A tryptophan sits in the middle of this site, and it is the residue to keep in view: large, flat, aromatic, and able to offer a wide greasy face to a partner. It belongs to a DUF2383 domain-containing protein from Flavobacterium, the target here.

Target sequence: MNIKKSVDVLNNLIASHKDRVIAYQNAKKGFNENDLVQLFNEFEKTSNLFNEDLIFELNKINGATKENTKNHNFIDKIWGNLKMNILIKDKEEILNRLEYSEFEILKVYKNSLTNNTDFIPKKLNQILQQQQILLTNQHDKIKDLGDSMIAKSSMSF

The binder is an 85-residue minibinder that meets the target with its first and third helices.

Starting binder sequence: SSEPLRRMAAKAEDVPGRLRRVIEAAEAGEREEAERLVEEFLERADELAEEIEREYGGDPEFDPLREVLRIFRAEAERIARELRR

Predicted starting complex, target first:
């Protein structure tokens, strides 16, 4: 095990899941459909639960989270809120942005698993593979919602 | 009703990344690079602000974008002052 690489992998994923929680919290503001809001709540909960597991593994190797470090998230927060406010009436655009965000976090998992296979503990590798499977399913659900909304717009004339 | 605002926001999509690079260079202690990036950021922010006023001056629908640009510009100016110390 390479401790530095394991800490870096864990902190990168923890940060990605914090961003994912914010993305779904913002996206809910654009929808009043109860089943869609509940789906977004489910995905938010998934990221929080995954982070509990990742933080537990980080603590086992005496790694520190970067939760209270000064960071550049204020830029993304302010710009993201502007974009969501501009897009609040365009549910297709919200879903497209969510699909892109889902693709980005899956890319982080892929890079972590591909580039660090020999450097991270076997148990951590297994946890990441299991998390990646569920996230892939959730990505596919967001994609299907986006595709379905496009189909409805075409039928509306 | 927000189509012009969407187009202008898309045109300004480079702004967050420019500010991030300013902050990263300043935090890395790369003073000359950070000063160069600050100057480039302020020129870009001023260009966008001038375009907004030329095309949409007085239109309150652009106030959220004006405010975000003002906040980001203020942060770049704060960094510039820190670099001069």
């Amino acid at each position: 095990m390479n401790i530095k690489k394991s800490v870096d992998v864990l902190n990168n994923l923890i940060a990605s899941h914090k961003d994912r929680v914010i993305a779904y919290q913002n996206a809910k503001k654009g929808f009043n459909e109860n089943d869609l809001v509940q789906l977004f709540n489910e995905f938010e909960k998934t990221s929080n639960l995954f982070n509990e597991d990742l933080i537990f593994e980080l603590n086992k190797i005496n790694g520190a989270t970067k939760e209270n470090t000064k960071n550049h998230n204020f830029i993304d927060k302010i710009w993201g809120n502007l974009k969501m406010n501009i897009l609040i009436k365009d549910k297709e655009e919200i879903l497209n942005r969510l699909e892109y965000s889902e693709f980005e976090i899956l890319k982080v998992y892929k890079n972590s698993l591909t580039n660090n296979t020999d450097f991270i503990p076997k148990k951590l590798n297994q946890i990441l593979q299991q998390q990646q499977i569920l996230l892939t399913n959730q990505h596919d659900k967001i994609k299907d919602l986006g595709d379905s909304m496009i189909a409805k717009s075409s039928m509306s004339f | 009703s927000s189509e012009p605002l969407r187009r202008m926001a898309a045109k300004a999509e480079d702004v967050p990344g420019r500010l991030r690079r300013v902050i990263e260079a300043a935090e890395a202690g790369e003073r000359e690079e950070a000063e160069r990036l600050v100057e480039e950021f302020l020129e870009r922010a001023d260009e966008l602000a001038e375009e907004i006023e030329r095309e949409y001056g007085g239109d309150p629908e652009f106030d959220p974008l004006r405010e975000v640009l003002r906040i980001f510009r203020a942060e770049a100016e704060r960094i510039a002052r820190e670099l001069r110390r």

The tryptophan is target W79. Around it lie target F74, I75, I78, L82 and I86, a mostly hydrophobic strip edged by charged residues such as K18, K29, D76, K83 and K89. In the starting binder, L65 and V68 on helix 3 and A12, E13 and P16 on helix 1 all reach W79. Every structure and every verdict below is computed; nothing here has been measured in a laboratory.

What does R6E/L65G do to the starting binder? R6, on helix 1, packs against target I86, while L65, on helix 3, lies against target W79. The pair is expected to be a far stronger binder, and it becomes the parent sequence. E6 now packs on target L87, and G65 only grazes target L82. Nearby, P64 gains target Q25 and N26, and E67 gains V21. A negative charge may suit this lysine-rich surface better than R6 did, but the two changes are not separated.

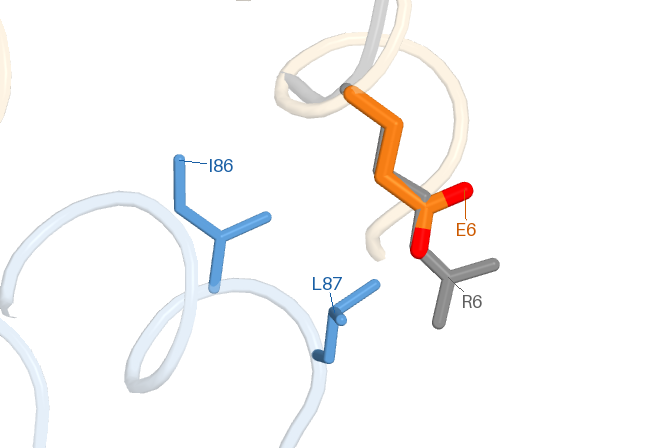
R6E on the binder, with the old side chain in gray, the new one in orange and target residues I86 and L87 in blue. Here and below, any dashes link polar atoms that lie close in one sampled model; the discussion ignores those that don't recur across predictions.

Next, I23L/G65L/L69I: what follows from reshaping one residue on helix 1 and two on helix 3? In the parent sequence I23 packs on target H72, G65 hardly meets the target, and L69 has no steady contact with it. Predicted affinity increases, and the triple change is carried forward. L23 now reaches target I75 as well as H72, and L65 packs on W79 again. The likely gain is extra hydrophobic contact, though the round cannot say which change supplies it.

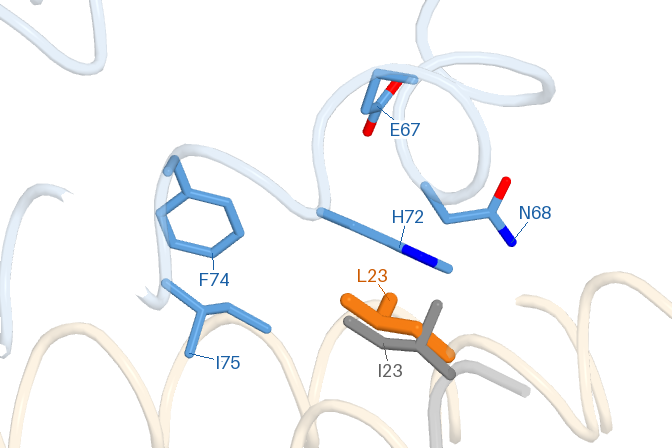
I23L on the binder, near target residues E67, N68, H72, F74 and I75.

Can methionine stand in for phenylalanine at the center of helix 3? The round is A9S/F72M. A9 barely meets target W79 and I86; F72 packs on target F74, I75, I78 and W79. The pair is disfavored by the calculation, so the parent sequence stays. S9 touches what A9 touched, but M72 loses F74. One plausible reason is that a flexible, non-aromatic chain is a poorer partner for this aromatic patch.

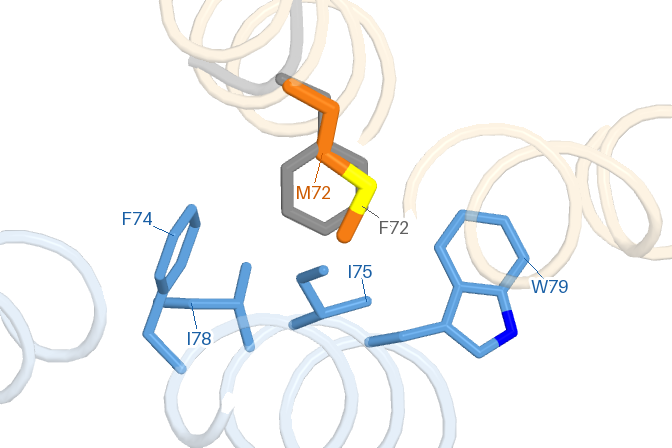
F72M on the binder, with target residues F74, I75, I78 and W79.

How does trimming two helix 3 side chains, P64A/I71V, play out? P64 packs on target Q25 and N26, and I71 on target K18 and I22. The trimmed version is computed to be more favorable and becomes the new parent sequence. It does so with fewer contacts: A64 keeps only N26, V71 keeps only K18, and A12 no longer packs on W79. The contacts therefore don't explain the gain; smaller side chains may simply fit better here.

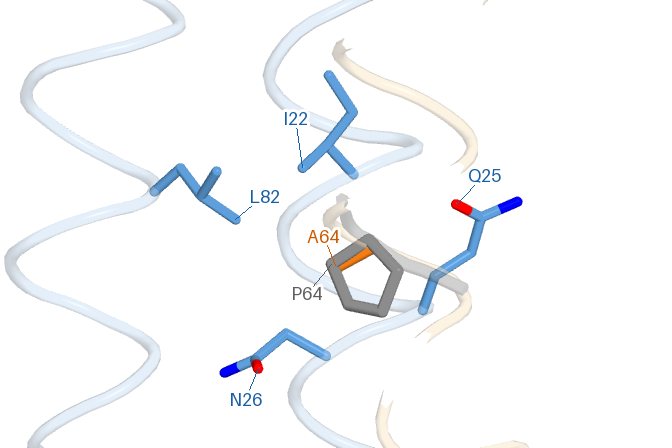
P64A on the binder, with target residues I22, Q25, N26 and L82.

What if a charge is reversed at the far end of helix 1, in E27R/E61D? E27 packs on target K70 and H72 and hydrogen-bonds to H72; E61, on helix 3, only grazes target K29. Predicted affinity is essentially unchanged, and the parent sequence is kept. R27 holds on to K70 but loses H72, while D61 now packs on K29. Perhaps the acid's closer approach to a lysine offsets what is lost at H72.

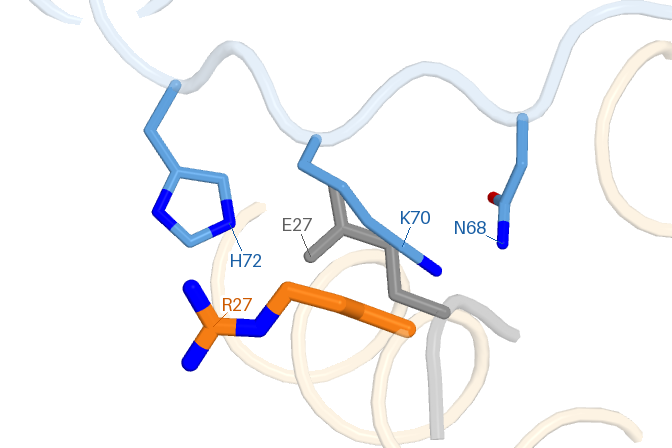
E27R on the binder, near target residues N68, K70 and H72.

Does the binder tolerate P16A/E75G/R78K? P16, on helix 1, packs on target W79. E75, on helix 3, packs on target F74, and R78, further along, has no steady contact. The trio is expected to be a much weaker binder and is set aside. The model no longer places the binder dependably, so no new contacts can be read. Two of the changes shrink side chains that cover aromatic residues, which may contribute.

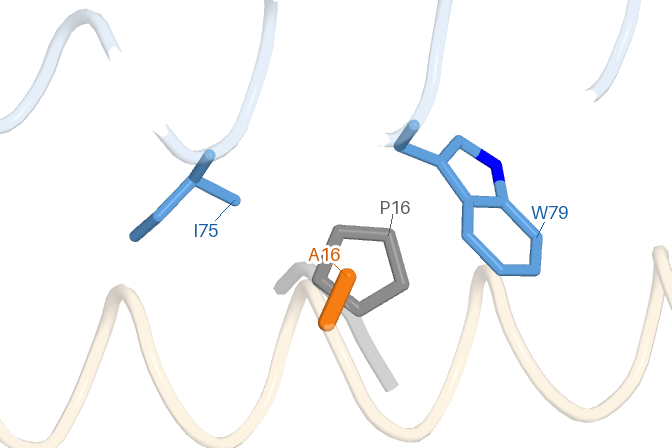
P16A on the binder, with target residues I75 and W79.

What becomes of L5H/E75K, one change on each contacting helix? L5 packs on target I86 and E75 on target F74. The calculation strongly disfavors the pair, and the parent sequence stands. Again the predicted placement is too uncertain to give contacts. Histidine is more polar than leucine, so it is probably a poorer match for I86; the part played by K75 remains open.

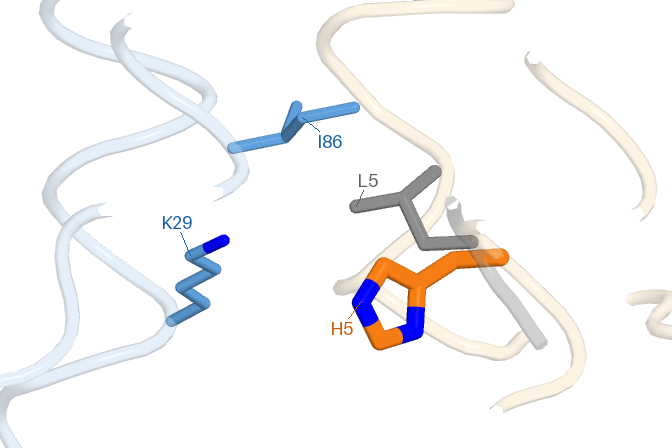
L5H on the binder, with target residues K29 and I86.

Would larger aromatic side chains fill the site better? L5F/V68F tests this where L5 meets target I86 and V68, in the middle of helix 3, packs on target I22, I78, W79 and L82. The result is computed to be highly unfavorable, and neither change is kept. No trustworthy pose emerges. Since phenylalanine is hydrophobic too, size is the likelier problem: V68 already touches four target residues, and there may be no room for more.

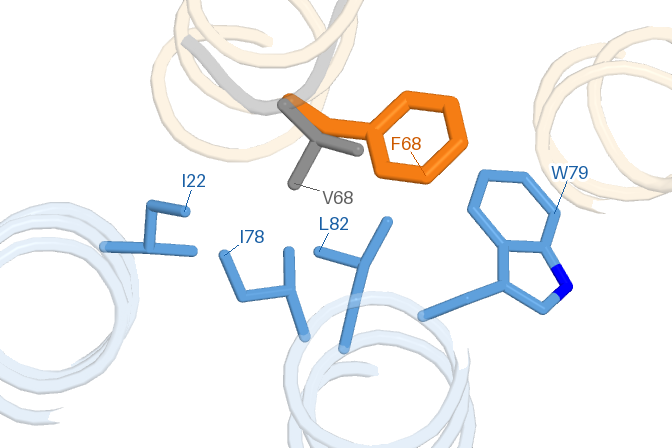
V68F on the binder, with target residues I22, I78, W79 and L82.

What does a longer, charged residue do at position 64 when position 71 is cut back, as in A64E/V71A? A64 packs on target N26, and V71 on target K18. Predicted affinity decreases sharply, so the parent sequence remains. Yet E64 finds new partners, packing on target L82 and N85 and hydrogen-bonding to N85. A71, meanwhile, has no steady contact, and E67 loses I22 and Q25. New contacts evidently don't guarantee a better prediction; burying a charge beside L82 may be costly.

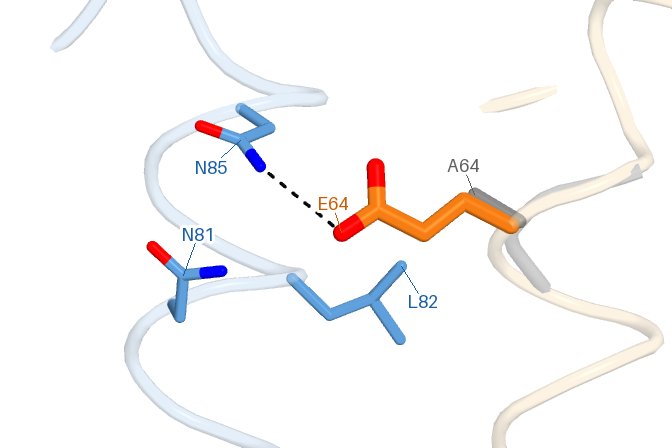
A64E on the binder, near target residues N81, L82 and N85.

In E13K/E67D, one acid is reversed and another shortened. How does that fare? E13, on helix 1, packs on target W79 and forms a salt bridge with target K83; E67, on helix 3, packs on target I22 and Q25. The pair is expected to be a far weaker binder and is not carried forward. K13 barely meets W79, and its salt bridge is gone. D67 swaps its old contacts for a salt bridge with target K29. Repulsion between K13 and K83 is a reasonable suspect.

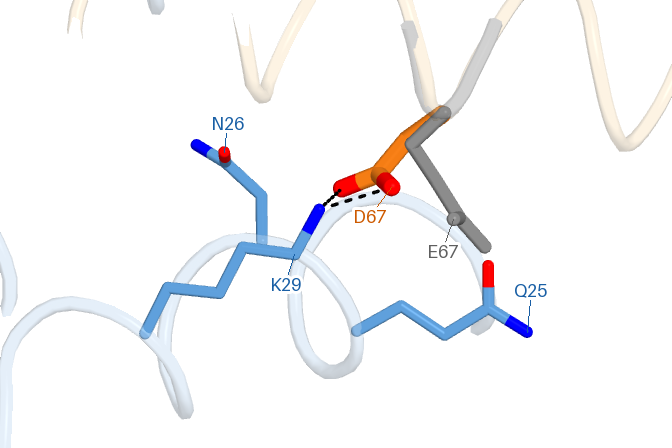
E67D on the binder, with target residues Q25, N26 and K29.

Do changes at the end of helix 3 matter? Here they are R78Y/E82H. R78 has no steady target contact, and E82 only brushes target N68. The calculation sees almost no difference, and the parent sequence is retained. Y78 gains a hydrogen bond to target N62, while H82 touches nothing steadily. These positions probably lie at the margin of the interface, where one polar contact adds little.

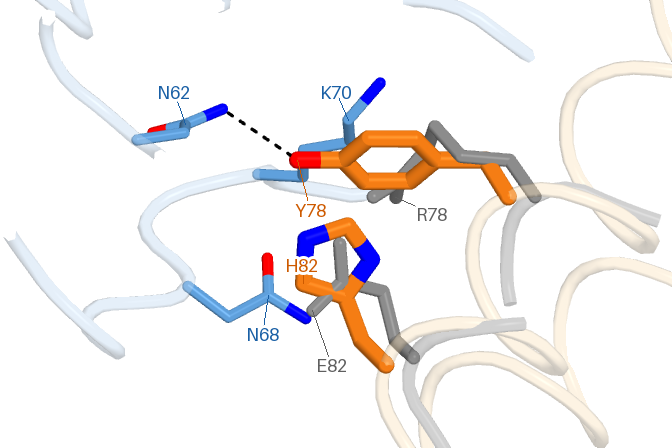
R78Y and E82H on the binder, near target residues N62, N68 and K70.

What happens with A9V/L23I/V71A? A9 grazes target W79 and I86, L23 packs on target H72 and I75, and V71 packs on target K18. The combination is strongly disfavored by the calculation, leaving the parent sequence in place. V9 still only grazes the target, I23 keeps H72 but loses I75, and A71 loses K18. Reduced hydrophobic contact may explain part of the drop, but the three changes cannot be told apart.

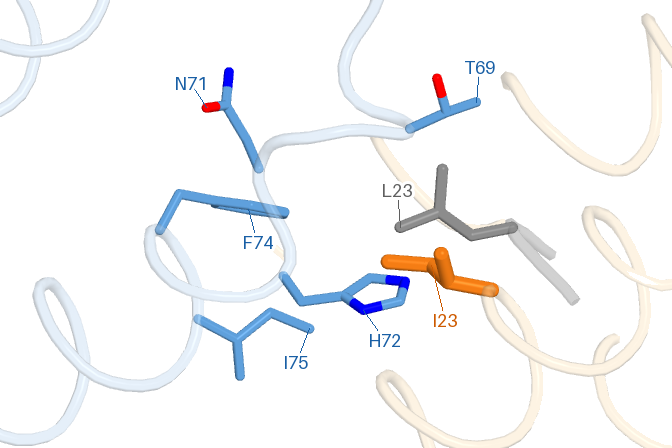
L23I on the binder, with target residues T69, N71, H72, F74 and I75.

Could a polar residue serve at position 23? The round is L23H/E67N, starting from an L23 that packs on target H72 and I75 and an E67 that packs on target I22 and Q25. Predicted affinity falls steeply, and the parent sequence holds. H23 barely touches its two old partners, N67 keeps only I22, and E27 loses H72 altogether. Histidine's polarity is a likely handicap beside I75.

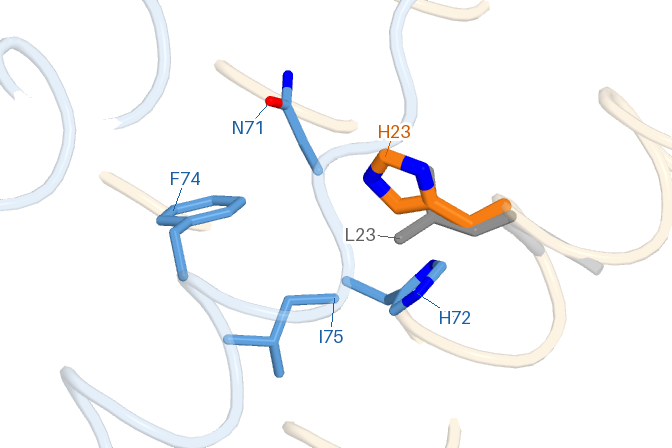
L23H on the binder, with target residues N71, H72, F74 and I75.

What does S2E/E6V change near the start of helix 1? S2 hydrogen-bonds to target K89, and E6 packs on target L87. The outcome is about level with the parent sequence, which is kept. E2 has no steady contact, but neighboring E3 picks up a salt bridge with K89, and V6 packs on both I86 and L87. The gains and losses seem to balance.

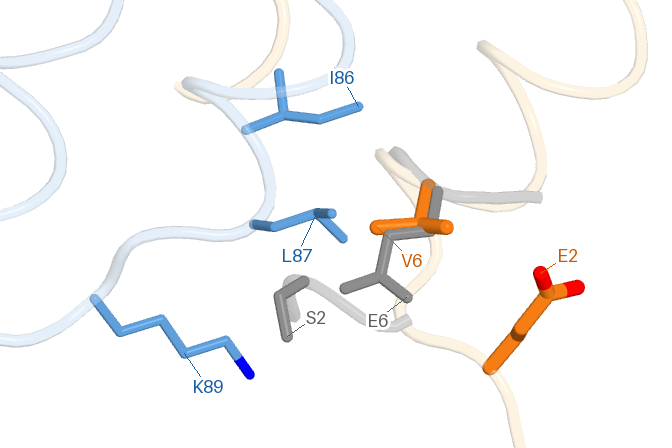
S2E and E6V on the binder, with target residues I86, L87 and K89.

Is there space for more hydrophobic bulk in E13F/A64L? E13 packs on target W79 and pairs with K83; A64 packs on target N26. The pair is computed to be far less favorable and goes no further. Its position on the target is not reliably predicted, so contacts are unavailable. F13 cannot form a salt bridge with K83, which may be one cost.

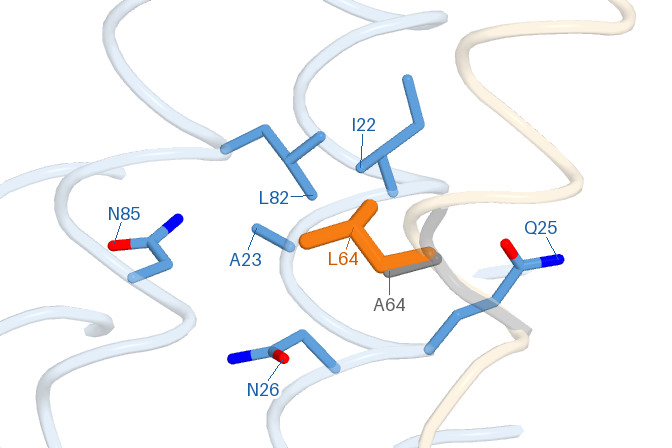
A64L on the binder, near target residues I22, A23, Q25, N26, L82 and N85.

How do three helix 3 changes, A64E/L65A/F72L, behave together? A64 packs on target N26, L65 on W79, and F72 on F74, I75, I78 and W79. This version is expected to bind much more weakly, and the parent sequence is unchanged. The pose is again unreliable. L72 lacks an aromatic ring and A65 is much smaller, so lost cover over W79 is a plausible cause.

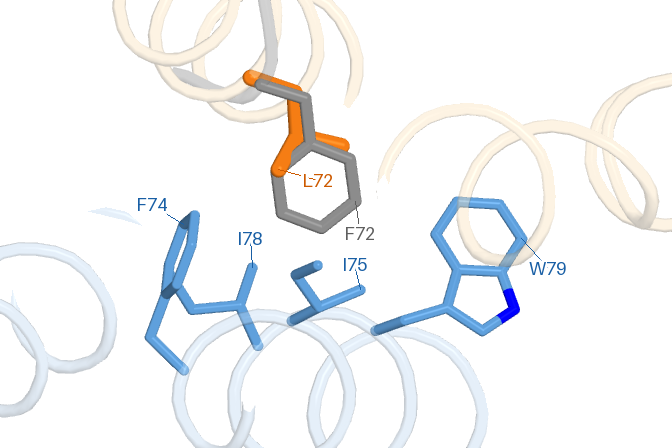
F72L on the binder, with target residues F74, I75, I78 and W79.

And E13R/F72V/E75L? E13 packs on target W79 and pairs with K83, F72 packs on target F74, I75, I78 and W79, and E75 packs on F74. Predicted affinity drops severely, so the parent sequence stays as it is. No dependable contacts can be listed. R13 would set a positive charge near K83, and V72 is far smaller than phenylalanine; either could hurt.

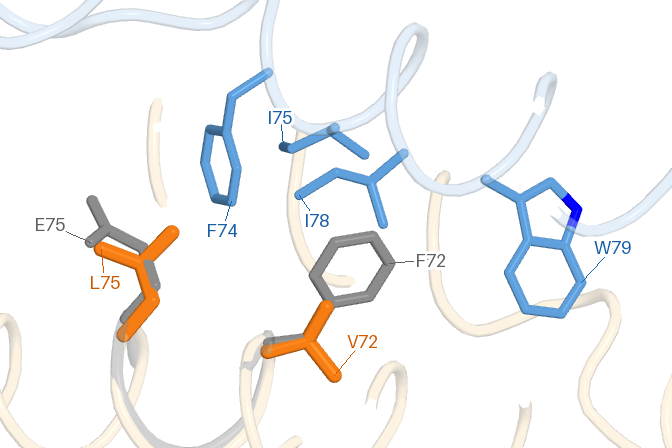
F72V and E75L on the binder, with target residues F74, I75, I78 and W79.

The best design overall is therefore the one carrying R6E, I23L, P64A, L69I and I71V, with L65 restored. It is predicted to be a far stronger binder than the starting sequence.

Final binder sequence: SSEPLERMAAKAEDVPGRLRRVLEAAEAGEREEAERLVEEFLERADELAEEIEREYGGDPEFDALREVIRVFRAEAERIARELRR

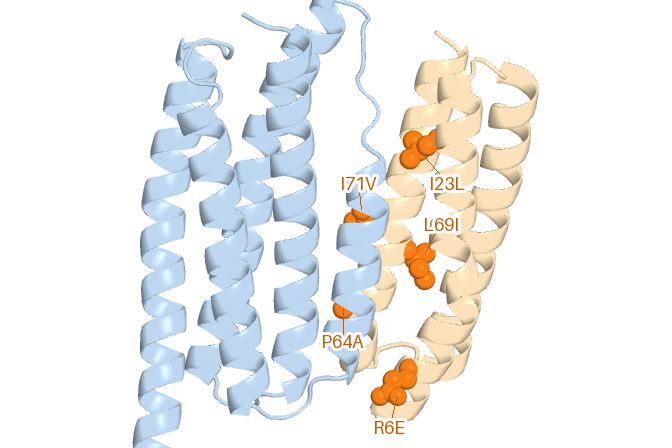
The whole final complex, with the target in pale blue, the binder in pale orange and the side chains that differ from the start as orange spheres.

What, then, does this target want from a binder? The predictions favor a hydrophobic core over W79 and its neighbors: F72 and V68 on helix 3, with L65 and P16 beside them. At position 72, methionine, leucine and valine all appear in losing rounds, so an aromatic ring looks preferable. L5 suits I86, where histidine and phenylalanine both fare badly in company, and L23 suits H72 and I75.

Charge matters at the edges. An acid at 13 fits K83; lysine, arginine and phenylalanine there all come with large losses. R20 pairs with target D76 and is never varied. E67 and E75 also look worth keeping, while position 6 accepts glutamate or valine, and 27 accepts glutamate or arginine.

Position 64 seems to want something small, and 71 a modest hydrophobic residue rather than alanine. What to avoid is added bulk at 68, positive charge near K83, and polar residues at 5 or 23. Since every round combines changes, these remain leanings, not proofs.